User: The target is a Fis family transcriptional regulator from Burkholderiaceae: MLLPLPAAAVRNRSLKFHACLETVRRGFGQPQHLVELASLMYITWFLQRAGYGDLPLAQFHEAEQYMELANRRGAEKGTWLLDNEGYPSFECLLTLHDQQLSAAPAHAIVSAEDELMRFIDGDSPSPLPAMPA

The starting minibinder is: PEEREILRRLEREFMEEFRRILAEATPDNRREVIRRLEDLVYDYIYRVEAALGPDSGGREALEYLLREVRLLIKLIFRPR

Computed backbone of the complex, before any changes:
Amino acid sequence: MLLPLPAAAVRNRSLKFHACLETVRRGFGQPQHLVELASLMYITWFLQRAGYGDLPLAQFHEAEQYMELANRRGAEKGTWLLDNEGYPSFECLLTLHDQQLSAAPAHAIVSAEDELMRFIDGDSPSPLPAMPA
Amino acid sequence: PEEREILRRLEREFMEEFRRILAEATPDNRREVIRRLEDLVYDYIYRVEAALGPDSGGREALEYLLREVRLLIKLIFRPR
């Protein structure tokens, strides 16, 4: 599959992730919403490594840090929210991902999802490379 | 309308137990917590299919929820 996803498929995926962020922002976050946003973050990274996008690595690490804090708070206190600064960070990722869905061929998206599954099944704490010194 | 109310009740009961199990999670028992959460997901999908029939989309939901459980636990106990 060398062609981009059809427009309807792009819209459905985009709507899902935007709805997750808005649900969390409005105070109705649950663990599954944060997990969806984490999946988005890592898939977006894998697609950028494949040549789709040029967001600075530091912004991926920043988003990952906000996600880590949110999940730990959720597990400890039952509150599944991002810190206020996390919302613009994930909005930036959503914007990039929408561009990736429009530009990347379907096989690249499938490959990025496969990389996410390998990360989930593996032992690495993060698929992000370390920040340069 | 009655099916929608049944699904809301099942989802509410699922989420209450999910949060209870998750609150017990530590680095030392994470494998047991994963197994308990996966069992809960199987039970939830069984109850949905019992109420709505096998064409309810339960199998697709099952695979999705199992992936989310594994990712969530990995994120919560990510090494610092």

How does it sit?

Reply: Every structure and effect here is a prediction, with no binding measurements behind it. The binder's helix 3 lies across target V35, M117 and I120, while helix 1 covers target P31 and W80.

User: What about A51→V with I76→L? Binder A51, in helix 2, has no stable target contact; I76, in helix 3, rests against target N71 and A75.

Reply: The modelled interface improves, making this candidate the parent. L76 keeps only N71, and V51 makes no lasting contact. Binder Y64 and E68 gain hydrogen bonds to target K16 and S39, respectively. Helix 3 may sit better, but neither mutation can be credited alone.

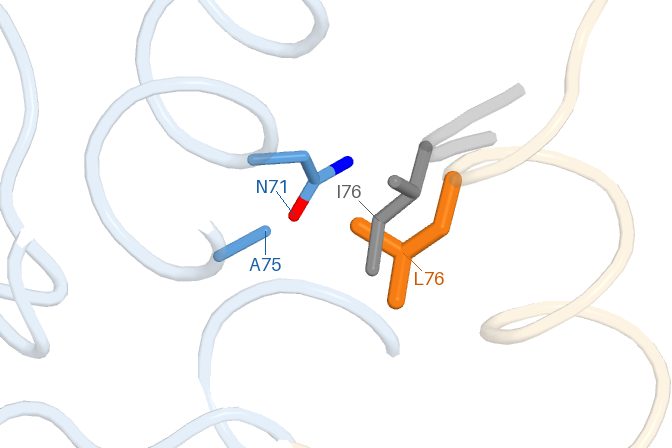
I76→L beside target N71 and A75, with the old side chain gray, the new orange and target residues blue. Throughout, dashed lines are the polar contacts of just the one model drawn; the text counts only contacts that most of the models share.

User: And L75→A? This helix 3 leucine only grazes target A38, Y42 and N71.

Reply: A far weaker binder is expected, with no reliable pose. The leucine's bulk may matter more than its light contacts suggest.

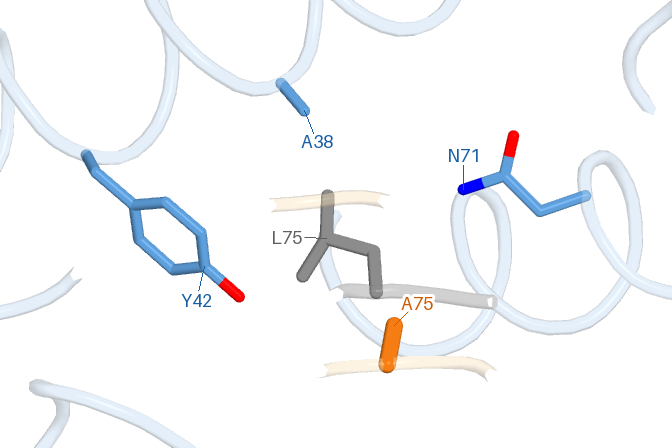
L75→A laid onto the parent's pose, near target A38, Y42 and N71.

User: What of L71→A with L72→T, in helix 3? L71 contacts target V35, S39, F119 and I120; L72 meets P31 and V35.

Reply: The modelled interface is about as good, and the parent stays. A71 retains I120, and T72 retains V35. The binder shifts and its L75 settles against target A38 and Y42, perhaps offsetting the lost packing.

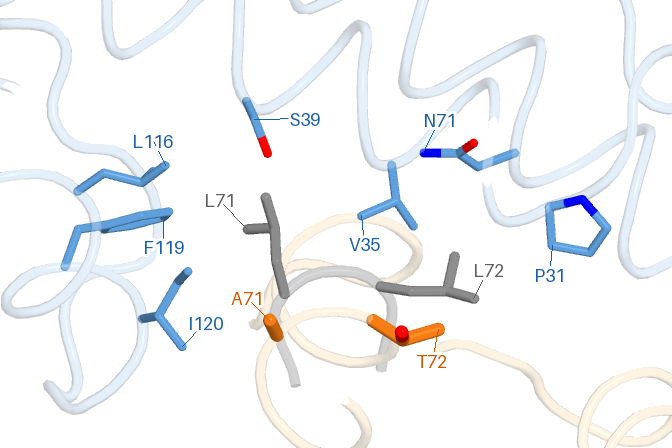
L71→A and L72→T among target P31, V35, S39, F119 and I120.

User: M15, in helix 1, leans on target Q32. What does M15→N do?

Reply: This candidate is expected to be a stronger binder and becomes the parent. N15 hydrogen-bonds to Q32 and lies against target Q30, while binder L75 reaches target F119. A small amide probably suits these glutamines better than a nonpolar chain.

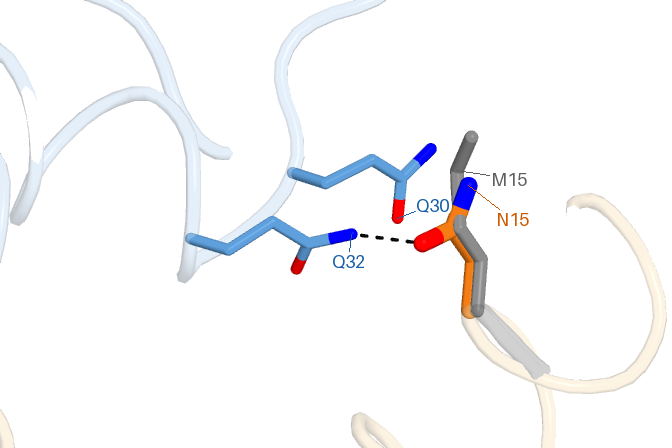
M15→N beside target Q30 and Q32.

User: How about R70→W with L76→N? In helix 3, R70 forms a salt bridge with target D121, and L76 touches target N71.

Reply: The modelled interface deteriorates sharply, leaving no dependable pose. Losing the charge pair, adding a bulky ring or making position 76 polar could each be responsible.

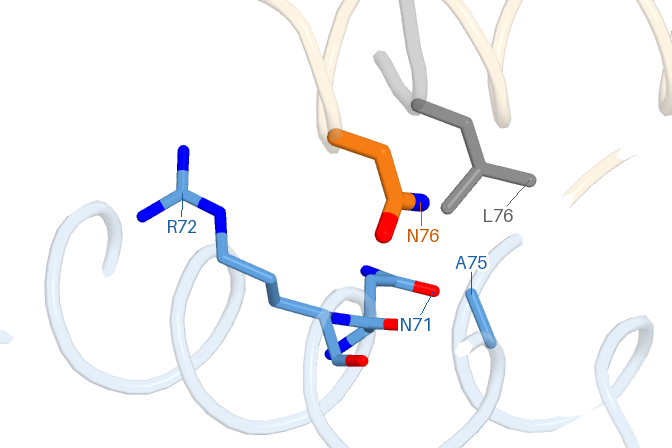
L76→N near target N71, R72 and A75.

User: And E68→I with L71→Q? Binder E68, in helix 3, touches target V35 and hydrogen-bonds to S39; L71 still meets V35, S39, F119 and I120.

Reply: The pair is expected to give a much weaker binder. I68 contacts Q32 and V35, while Q71 keeps V35 and I120 and hydrogen-bonds to S39. The pose moves, and binder N15 loses its glutamine partners. Swapping polar and nonpolar character may mismatch either site or both.

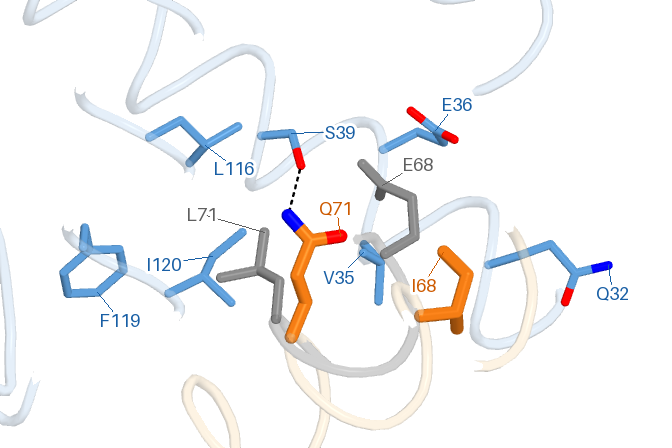
E68→I and L71→Q near target Q32, V35, S39, F119 and I120.

User: What does A50→Q do, at a helix 2 position with no persistent target contact?

Reply: The modelled interface holds roughly level, so the parent is unchanged. Q50 finds no partner either. Binder L76 gains target W80 while L75 loses F119, possibly an even trade.

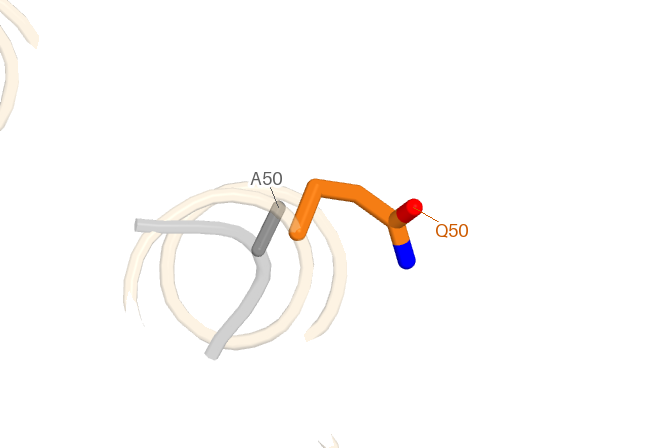
A50→Q, with no target residue close enough to draw.

User: K74, in helix 3, lies against target F119 and I120 and hydrogen-bonds to the backbone of F119, G122 and S124. What about K74→D?

Reply: The modelled interface deteriorates severely, and no convincing pose emerges. Lysine probably caps the target helix's end by donating to backbone carbonyls, which a short, negative aspartate cannot do.

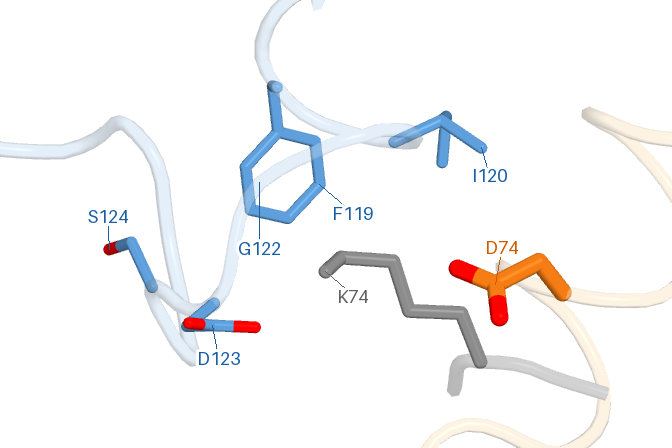
K74→D beside target F119, I120, G122, D123 and S124.

User: What if E68→Y alone replaces the binder glutamate that meets target V35 and S39?

Reply: Expect a far weaker binder. Y68 contacts Q32 and V35, but the pose shifts and helix 1 loses packing on target Q30 and P31. As with the isoleucine candidate, a more hydrophobic side chain toward Q32 may displace that helix.

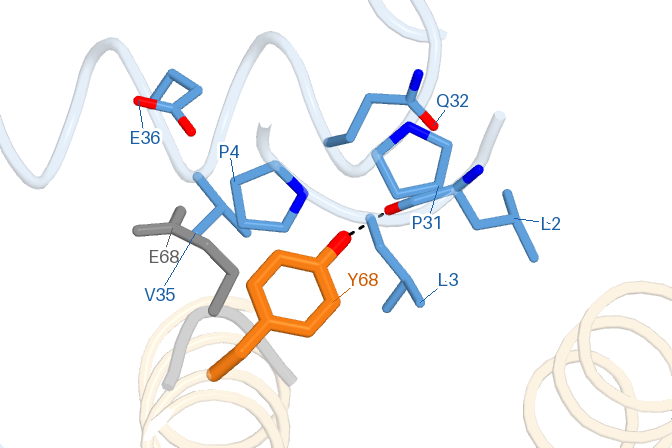
E68→Y near target P31, Q32, V35 and E36.

User: And E68→Q, replacing that same glutamate?

Reply: Here the modelled interface improves, giving a new parent. Q68 only brushes target V35, E36 and S39, without the hydrogen bond. Glutamine likely removes repulsion from E36 while keeping a slim, polar shape that isoleucine and tyrosine lack.

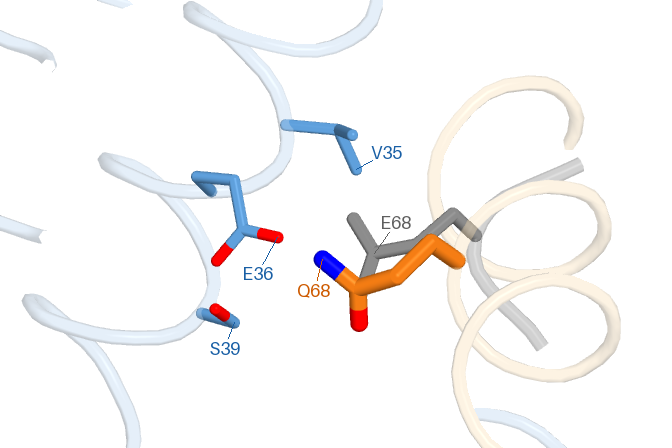
E68→Q beside target V35, E36 and S39.

User: What about R19→I with P27→R? R19, in helix 1, hydrogen-bonds to target Q30 and touches P31; loop residue P27 has no regular target contact.

Reply: A stronger binder is expected, and both mutations enter the parent. I19 keeps only P31, and R27 has no stable partner. Binder L72 gains target P31, R78 hydrogen-bonds to target Y42, and P79 meets target D123. Isoleucine may suit the nonpolar proline ring, though its contribution is not isolated.

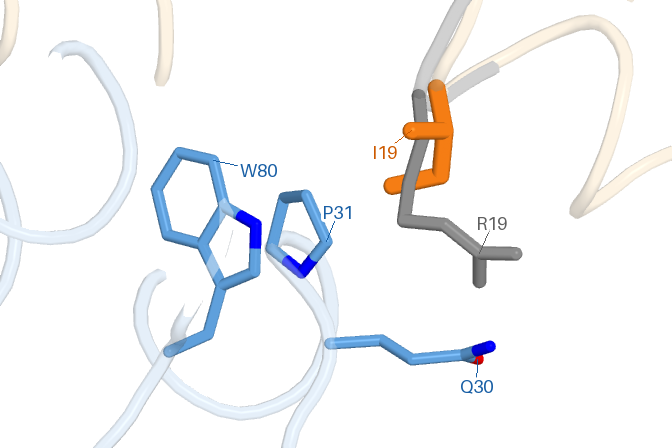
R19→I near target Q30, P31 and W80.

User: How does L75→A fare in this parent, where the leucine rests on target F119?

Reply: Again the modelled interface deteriorates greatly, with no trustworthy pose. The same result in two backgrounds suggests that this spot needs more hydrophobic bulk than alanine offers.

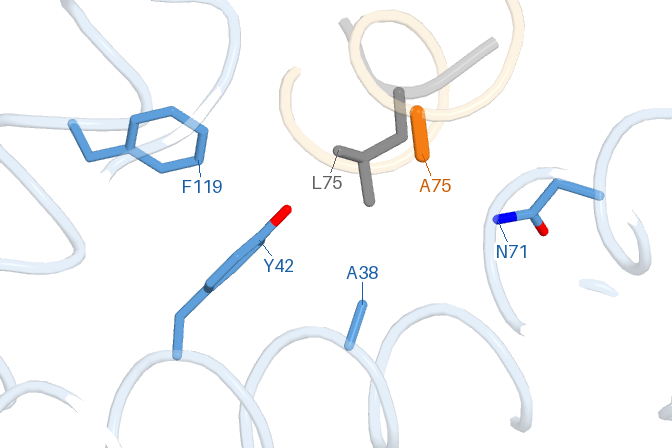
L75→A near target A38, Y42, N71 and F119.

User: And I6→R in helix 1 with A25→S in a loop? Neither original residue consistently touches the target.

Reply: The candidate is expected to be a weaker binder. Neither replacement makes steady contact, yet binder L71, R78 and P79 lose target F119, Y42 and D123, respectively, and binder R80 nears the like-charged target R72. The contacts don't explain how these mutations cause that.

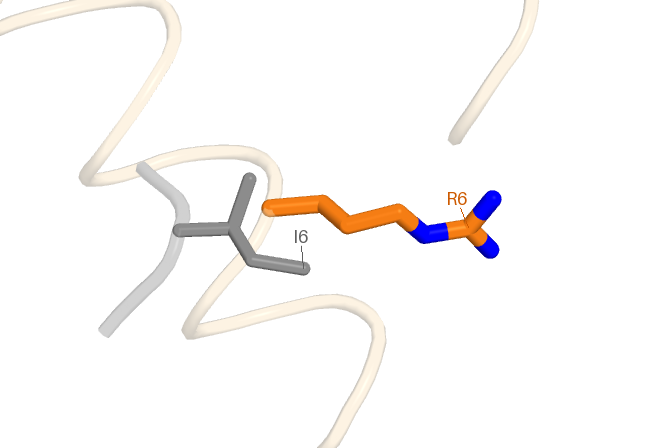
I6→R, with no target residue within drawing range.

User: R67, in helix 3, forms a salt bridge with target E113 and lies across L116, M117 and I120. What does R67→A do?

Reply: Expected binding hardly changes, and the parent stands. A67 keeps only M117, while binder Q68 gains packing on target V35. The arginine's contacts appear dispensable here.

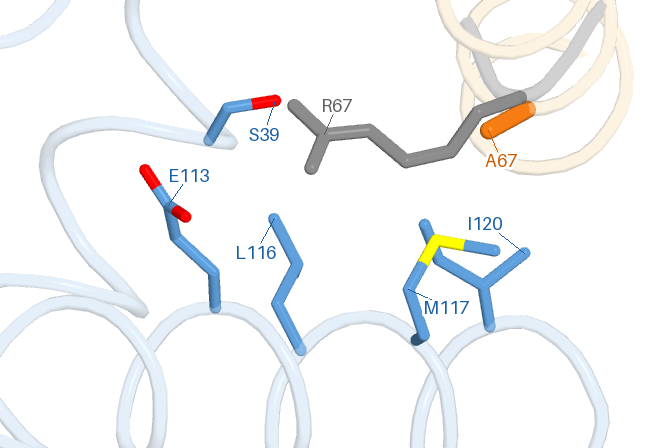
R67→A near target E113, L116, M117 and I120.

User: What of T26→G in a loop with R35→E in helix 2? Both binder positions lack stable target contacts.

Reply: The modelled interface deteriorates. The new residues also lack them, and binder R78 and P79 lose target Y42 and D123. A looser loop or added negative charge might contribute, but the contacts leave the cause open.

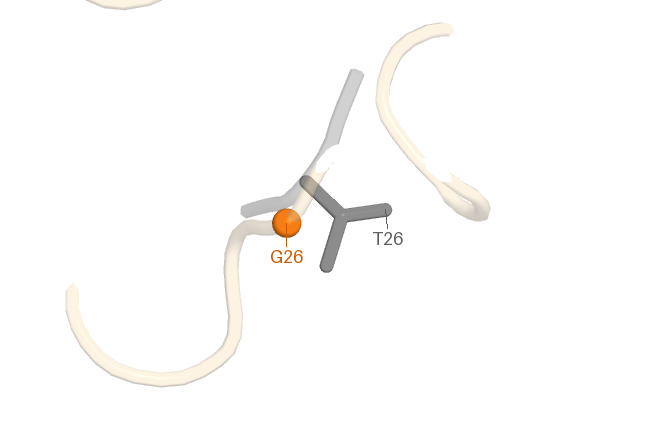
T26→G, with no target residue near enough to show.

User: And R70→K, at the salt bridge to target D121?

Reply: It is expected to make a weaker binder. K70 keeps the bridge and adds target I120, but binder N15 loses its hydrogen bond to target Q32, and I19 and L22 leave target P31. Charge alone seems insufficient; arginine's geometry may help hold the pose.

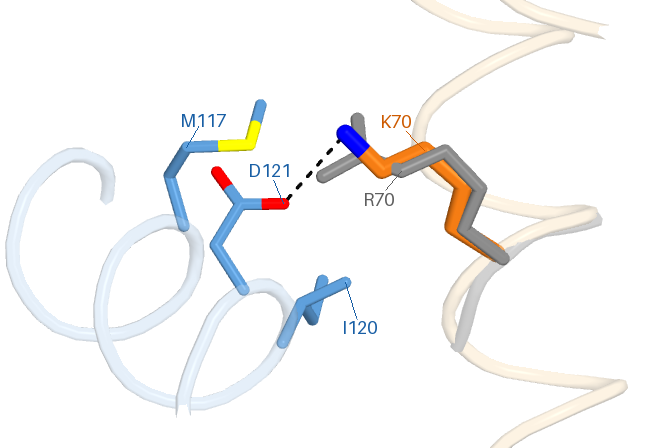
R70→K beside target M117, I120 and D121.

User: Which design is best overall?

Reply: The parent carrying M15→N, R19→I, P27→R, A51→V, E68→Q and I76→L has a confidently modelled interface and is expected to be a far stronger binder than the start: PEEREILRRLEREFNEEFIRILAEATRDNRREVIRRLEDLVYDYIYRVEAVLGPDSGGREALEYLLRQVRLLIKLLFRPR

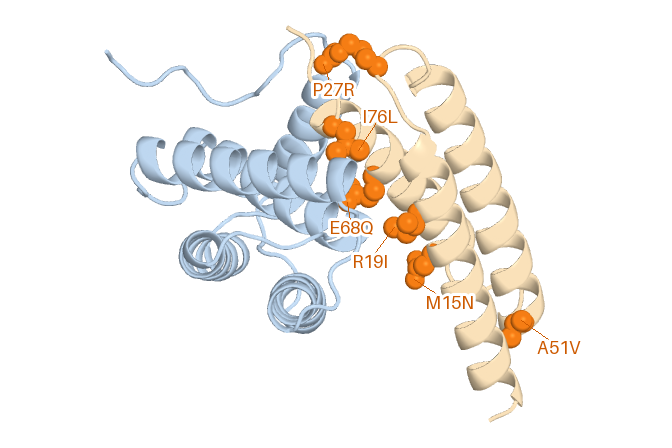
The final complex, with the target pale blue, the binder pale orange and side chains that differ from the start as orange spheres.

User: What does this target want from a binder?

Reply: The predictions favor lysine at binder position 74 for the target backbone around F119 to S124, leucine at 75 against F119, and arginine at 70 opposite D121. They also favor slim, neutral amides at 68, beside target E36, and at 15, beside Q30 and Q32. Nonpolar residues at 19, 22 and 76 cover target P31 and W80, though none is tested alone. Position 67 tolerates alanine, and 71 and 72 can shrink together. The predictions argue against aspartate at 74, alanine at 75, tyrosine at 68 and lysine at 70, and against assuming that mutations away from the interface are harmless.